# Substitutions at the interface of a nanobody with a branched-chain amino acid aminotransferase

Target, a branched-chain amino acid aminotransferase from Bacteroidota (possibly one domain of it): MKRIFVIGAVAFLFACGNSTPKQENTTATDSTATAAVGEQFFGDKITGENAQPIAELKTLMGDKTELPVKLQASVDAVCQKKGCWMDLKTAEGETMRVTFKDYGFFVPKDAAGKEAIVEGVAKIEETSVADLKEYAKDAGKSKEEIEAIKEPKKELVFEASGVILK

Starting nanobody (VHH): QLQLVESGGGLVQPGGSLRLSCEASGFSSSNPSMYWYRQAPGKQRELVAFILSSDWISYADSVKGRFTISRDNAKNTVYLQMNSLRPEDTAIYYCVTLYSTGSYPQLYWGKGTPVTVSS

This is the structural model for those sequences.
Amino acid sequence: MKRIFVIGAVAFLFACGNSTPKQENTTATDSTATAAVGEQFFGDKITGENAQPIAELKTLMGDKTELPVKLQASVDAVCQKKGCWMDLKTAEGETMRVTFKDYGFFVPKDAAGKEAIVEGVAKIEETSVADLKEYAKDAGKSKEEIEAIKEPKKELVFEASGVILK
Amino acid sequence: QLQLVESGGGLVQPGGSLRLSCEASGFSSSNPSMYWYRQAPGKQRELVAFILSSDWISYADSVKGRFTISRDNAKNTVYLQMNSLRPEDTAIYYCVTLYSTGSYPQLYWGKGTPVTVSS
């Protein structure tokens, strides 16, 4: 419930938490389909048509809290357990966390550095002041640091139904 | 000329149904992603439903189970079937897509079709 709202901080721990030696066959299925043009396809079928540069995402979002969109961006990092999330480069030193619809597919662990097209929904996740103070308290922050927290934290995140890796 | 034209709005009693249509013209995509947003008086626009080029369909929690999005690509038309309408569904409903005509993507909005749910 409220812990899902903190997915940005917690999702990389629990979505990929338990390493099992069993291989997921979803990647193999999609890899077989990706022989053309050197592209690999994961999740639902998508095309590159009307993909938006990720640099435009914040402007397109404006004051919206959710935007369905297809994006093109470079992959910065991938979950090293099962490939169940990835980070896309958005700006200098900034990234956006991408998770996959229903955890129904994964991306290869070696996708960092590749260019990706993702289709899905960009969302604003908000962590309340109360929750931020709780997290700071749990992390051992001082009373002064906890009381300095005055505003909620908002993050852009993305849930993808389909991915193309190039 | 790129255009989205909504129709099917109107006045309906609580519990009633309406079917909205949005006809797209001038877009060269064969399977565009299409969105329904709504804006109630004094409120921000909110995403109600979408159907992506991948055929992913999703709904806002407030309308799940009552609204159904569908499309007919041969007619370049997307639909929103609205059942069990409530007064809080009163809004202007907009058909929306994100499309690039050159180097720059932009949102294309229809003019909107008003829906009023009241007794």
């Amino acid at each position: 419930m409220k812990r899902i709202f903190v997915i940005g901080a917690v999702a990389f721990l629990f979505a990929c938490g338990n390493s099992t030696p069993k291989q997921e066959n979803t990647t193999a299925t999609d890899s077989t389909a990706t022989a053309a043009v050197g592209e690999q396809f994961f999740g639902d079928k998508i095309t590159g048509e009307n993909a938006q540069p990720i640099a435009e995402l914040k402007t397109l979002m404006g004051d919206k809290t959710e935007l369905p969109v297809k994006l093109q961006a470079s992959v910065d990092a991938v979950c090293q357990k099962k490939g169940c999330w990835m980070d896309l480069k958005t700006a200098e030193g900034e990234t956006m966390r991408v998770t996959f619809k229903d955890y129904g597919f994964f991306v290869p662990k070696d996708a960092a550095g590749k260019e990706a097209i993702v289709e899905g929904v960009a969302k604003i996740e908000e962590t309340s002041v109360a929750d931020l103070k709780e997290y700071a308290k749990d992390a051992g922050k001082s009373k002064e640091e906890i009381e300095a927290i005055k505003e909620p934290k908002k993050e852009l995140v993305f849930e993808a139904s389909g991915v193309i890796l190039k | 000329q790129l255009q989205l034209v909504e129709s099917g709005g109107g006045l309906v009693q609580p519990g009633g149904s309406l079917r909205l249509s949005c006809e797209a013209s001038g877009f060269s995509s064969s399977n565009p992603s299409m969105y329904w947003y709504r804006q109630a008086p004094g409120k921000q626009r909110e995403l109600v439903a979408f159907i992506l080029s991948s055929d992913w369909i999703s709904y806002a929690d407030s309308v799940k189970g009552r609204f159904t999005i569908s499309r007919d690509n041969a007619k370049n038309t997307v639909y929103l079937q609205m059942n069990s309408l409530r007064p809080e569904d009163t809004a202007i409903y907009y058909c929306v897509t994100l499309y690039s005509t050159g180097s720059y993507p932009q949102l294309y909005w229809g003019k909107g079709t008003p829906v009023t749910v009241s007794s």

Residues are numbered sequentially along each chain, not by an antibody scheme. All structures and effects came from comparing predicted complexes, and none was measured.

The site spanned several strands, their adjoining loops and a helix. Binder Y35, L47 and F50 gathered around target P68. In CDR2, L52, S53 and S54 met target E119, while W56 lay across target K101, G120, V121 and S161. CDR3 covered target Q52 and the helix bearing E56 and L60.

## CDR1, CDR2 and CDR3 across the site

In simulations of the complex, the S30K+S33R variant was predicted to bind less favorably than the starting design, which served as the first baseline. Binder S30 had only grazed target E49, and S33 target E119. Positive charges near these glutamates might seem complementary, but the variant could not be placed reliably, so there was no evidence of salt bridges.

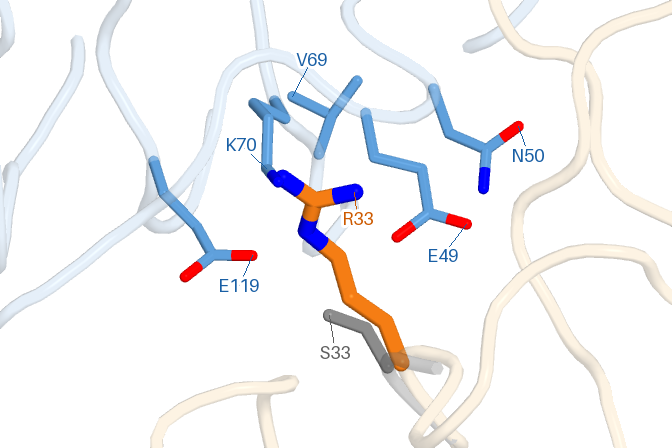
S33R overlaid on the baseline pose near target K70 and E119, with the old side chain gray, the new one orange and target residues blue. Only one of the repeated predictions is pictured each time, with dashes for its possible hydrogen bonds; only those that persist from model to model count as bonds in the text.

S33Y+L52Y+Y99H+P105W was evaluated for its effect on binding, and the prediction was unfavorable. Binder L52 had rested on target E119, and P105 against Q52, P53, E56 and L60, whereas binder S33 and Y99 had made marginal contact. No dependable pose emerged. Three larger aromatic side chains may have crowded the interface.

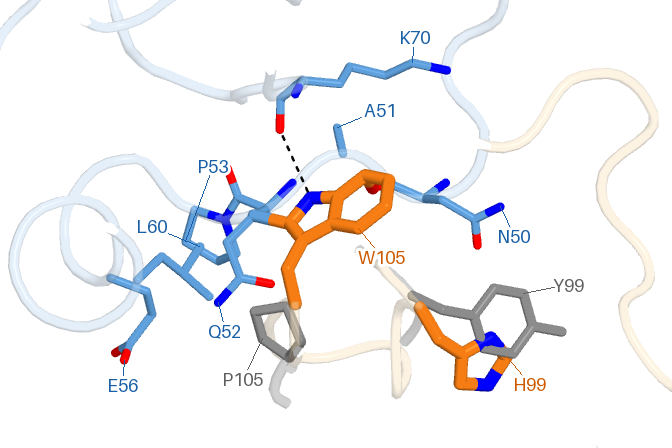
P105W and Y99H near target N50, Q52, P53, E56 and L60.

As a result of L52D+L98I, predicted affinity was lost. The variant had no well-defined pose, but aspartate at binder 52 could be repelled by target E119. Isoleucine, branching closer to the backbone, might also have disturbed the fit of L98 against target Q52, L60 and V69.

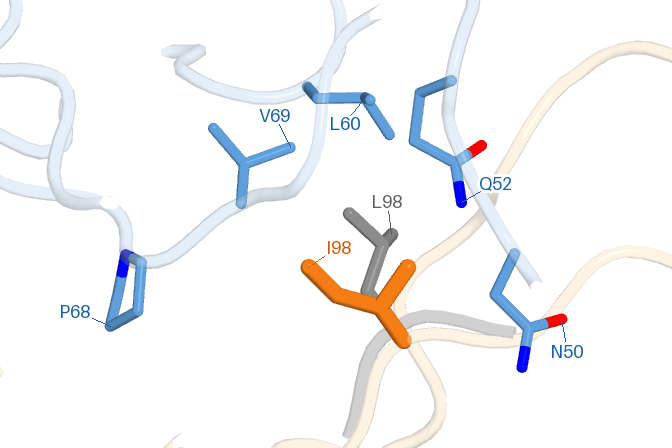
L98I overlaid on the baseline pose near target Q52, L60 and V69.

The S33N+S54N variant was modelled to bind less favorably than the baseline. Binder S54 had donated a hydrogen bond to target E119, with S33 close by. Asparagine is also a donor, but its longer reach may not have suited that geometry. The variant's placement was too uncertain to tell.

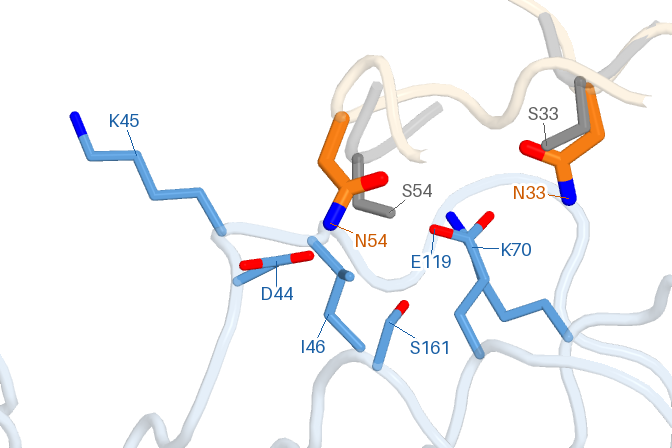
S54N and S33N overlaid on the baseline pose near target D44, K70, E119 and S161.

For S54Q+W56N+L98Y+P105L, the computed effect on binding was unfavorable, and the starting design remained the baseline. All four original residues had engaged the target, and their replacements yielded no trustworthy pose. Losing the broad indole surface of binder W56 was one plausible cause among several.

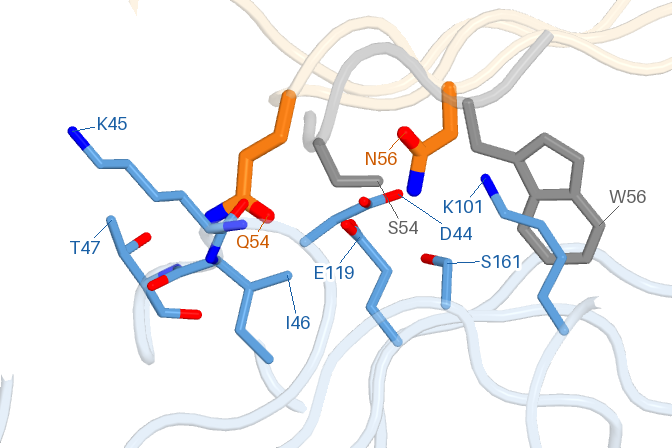
W56N and S54Q overlaid on the baseline pose near target K101, E119 and S161.

## The patch around target L60 and L67

With L107F, predicted affinity rose greatly, and this variant became the baseline. Binder L107 had only brushed target L60, K64 and L67, whereas phenylalanine packed against all three, probably because its larger ring filled a mostly nonpolar gap. Elsewhere, binder L52 reached target P68, and backbone hydrogen bonds formed from binder S53 to target E119 and from binder L98 to target N50. Framework Y37 gave up its contacts with target K64 and E66.

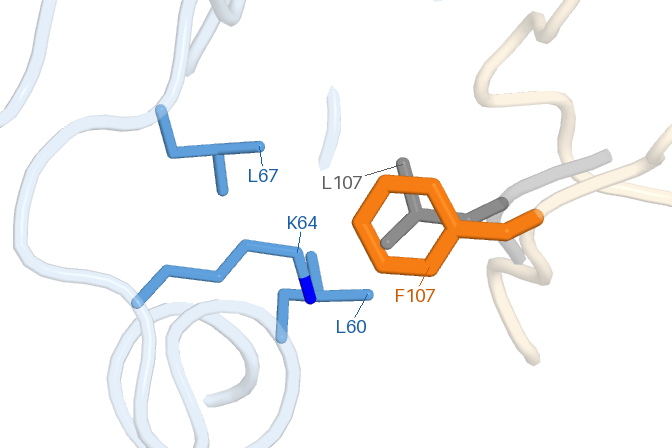
L107F beside target L60, K64 and L67.

## CDR2 and the middle of CDR3

In simulations, the L52R+W56E variant was predicted to bind far less favorably than the baseline. Binder L52 had covered target P68, E119 and G120, and W56 had spanned K101, G120, V121, E159 and S161. Although the new charges could in principle pair with target E119 and K101, no reliable complex formed. This surface seemed to reward nonpolar packing over charge matching.

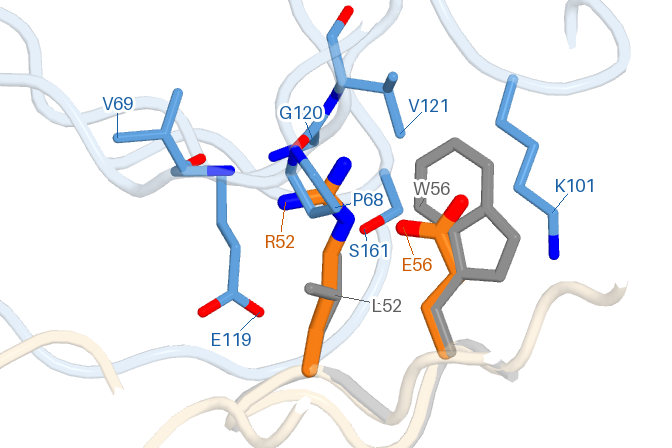
W56E and L52R overlaid on the baseline pose near target P68, K101, E119 and V121.

T101P was assessed as neutral for predicted binding and was not kept. Neither threonine nor proline held a lasting contact with the target. The hydrogen bond from neighboring binder S100 to target Q52 disappeared, which suggested that it contributed little.

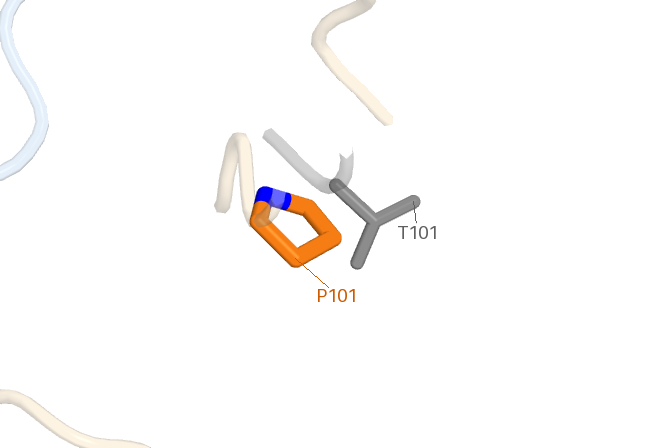
T101P, with no target residue near enough to be drawn.

As a result of S53Y, much predicted affinity was lost. Binder S53 had hydrogen-bonded to target E119 through both side-chain and backbone contacts. The tyrosine variant found no convincing pose, probably because its ring could not fit where the small serine approached the target so closely.

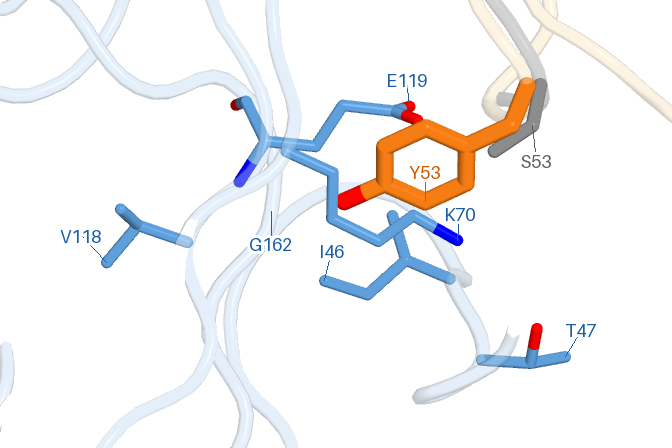
S53Y overlaid on the baseline pose near target I46, K70 and E119.

The S53G+P105V variant was modelled to bind far less favorably than the baseline. Glycine removed the hydroxyl directed at target E119, and valine replaced a proline seated against target Q52, E56 and L60. Both changes could also have loosened their loops, but the pose was unresolved and their effects could not be separated.

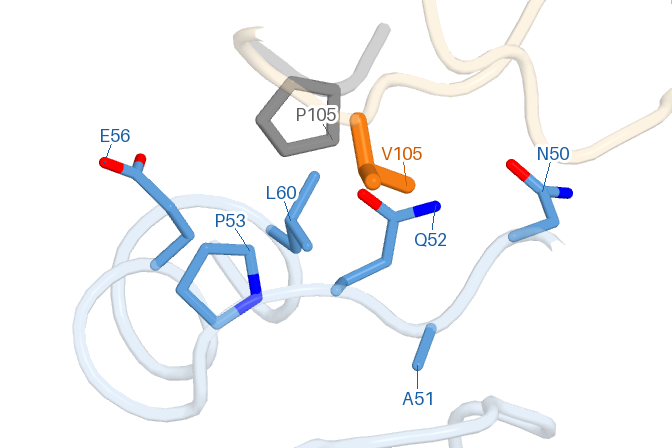
P105V overlaid on the baseline pose near target Q52, E56 and L60.

## The target loop at N50 and the interface rim

P32L+S100L was evaluated, and the prediction was favorable, so both substitutions joined L107F in the baseline. Binder L100 kept the backbone hydrogen bond to target N50 and traded serine's bond to Q52 for packing against P53. Binder L32 lightly touched target N50, where proline had made no stable contact. The added nonpolar contact was a plausible source of the gain, although neither substitution was tested alone.

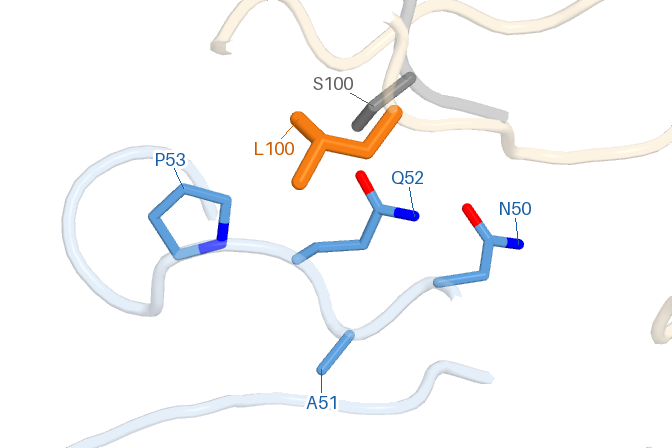
S100L beside target N50, A51, Q52 and P53.

With S58D, predicted affinity was neither gained nor lost, and the baseline stood. Neither side chain at this CDR2 position engaged the target consistently.

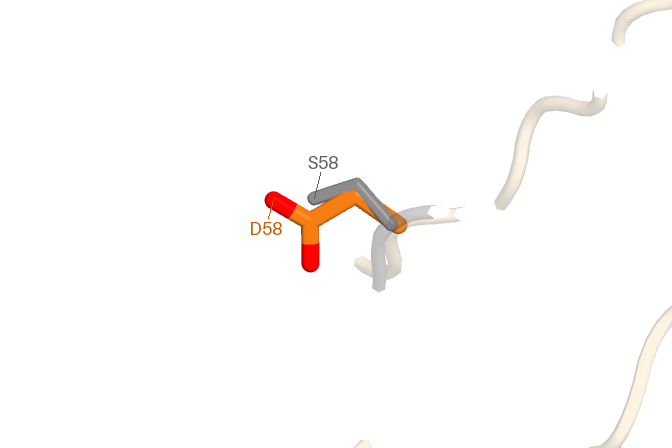
S58D, with no target residue within drawing distance.

In simulations, the Y99G+F107L variant was predicted to bind far less favorably than the baseline. Binder 99 lost its packing against target N50 and merely skimmed Q52, while binder 107 kept target L67 but released L60. The backbone hydrogen bonds from binder L98 and L100 to target N50 also vanished, as did the contact of binder L52 with target P68. Renewed contacts by binder Y37 and P105 did not compensate. Reversing L107F probably explained part of the loss, and glycine may have made CDR3 more flexible.

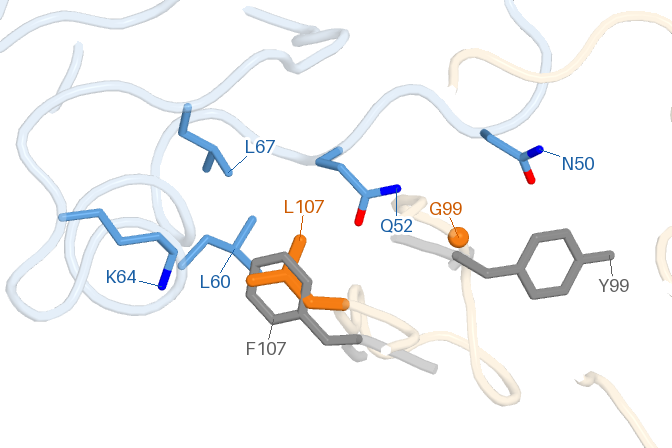
F107L and Y99G near target N50, Q52, L60 and L67.

## The strands around target K70 and E119

The computed effect of N31S+S33I+S58D+Y104K on binding was favorable, and all four substitutions were carried forward. Where serine had scarcely reached target E119, binder I33 packed against P68, V69, K70 and E119. Binder D58 now met target I4, and Y35 gained target L67. Binder S31 only grazed target T47, and position 104 stayed out of contact. A compact aliphatic residue at 33 may have suited these strands better than the arginine, tyrosine or asparagine tried earlier, but none was tested in isolation.

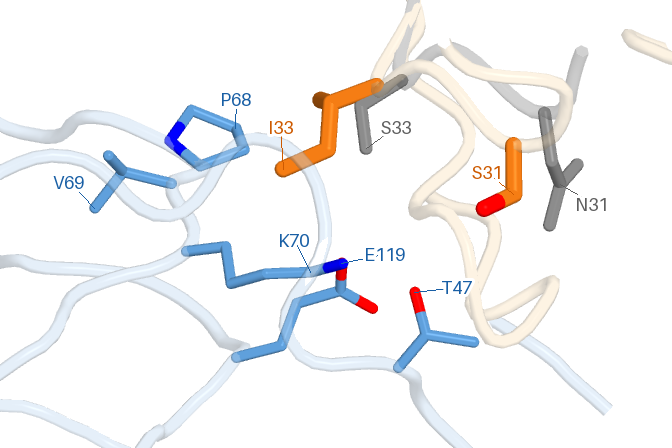
S33I and N31S near target T47, P68, V69, K70 and E119.

As a result of S53I+I57E+L98G+Y99F, predicted affinity fell sharply. Binder I53 retained the backbone hydrogen bond to target E119 but could not make the side-chain one. Binder G98 lost contact altogether, and F99 shifted onto target Q52, L60 and V69, roughly where L98 had been. Binder 57 remained unengaged, while I33 lost target K70 and E119, and Y35 lost target L67. The CDR3 rearrangement apparently could not offset these losses.

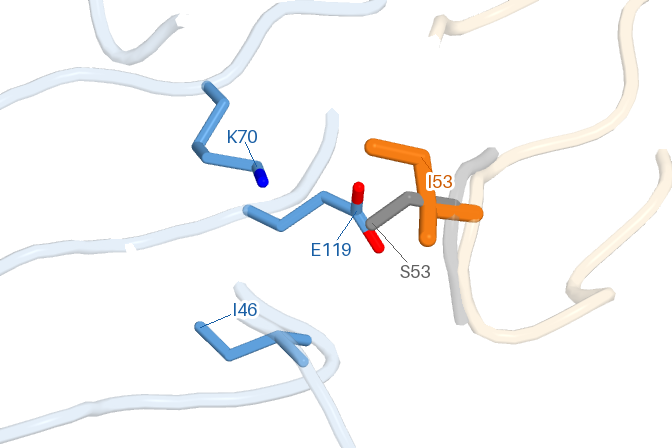
S53I beside target I46, K70 and E119.

## The whole interface

The best design carried N31S+P32L+S33I+S58D+S100L+Y104K+L107F. Its interface was modelled with confidence, and it was predicted to bind far more favorably than the starting nanobody.

Final sequence: QLQLVESGGGLVQPGGSLRLSCEASGFSSSSLIMYWYRQAPGKQRELVAFILSSDWIDYADSVKGRFTISRDNAKNTVYLQMNSLRPEDTAIYYCVTLYLTGSKPQFYWGKGTPVTVSS

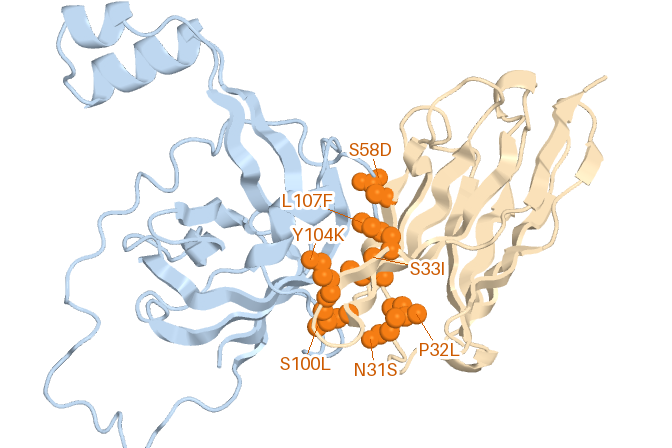
The final complex, with the target pale blue, the binder pale orange and side chains that differ from the start as orange spheres.

The predictions favored a binder that extended nonpolar packing around hydrogen bonds to target E119 and N50. The clearest preference was for phenylalanine at binder 107, against target L60 and L67. Isoleucine at 33, over target P68 to K70, and leucine at 100, on target P53, were supported only in combination with other substitutions.

In CDR2, the favored arrangement kept small hydroxyl side chains at 53 and 54 for target E119, flanked by nonpolar L52 and aromatic W56. In CDR3, it kept L98, Y99 and P105 against the target's N50 loop and helix. Binder Y35, L47 and F50 surrounded target P68 but were never varied.

The predictions disfavored a bulky ring at binder 53. On the less direct evidence of combined substitutions, they also disfavored charges at 52 or 56, longer polar side chains at 54, replacement of P105, and glycine at 53, 98 or 99.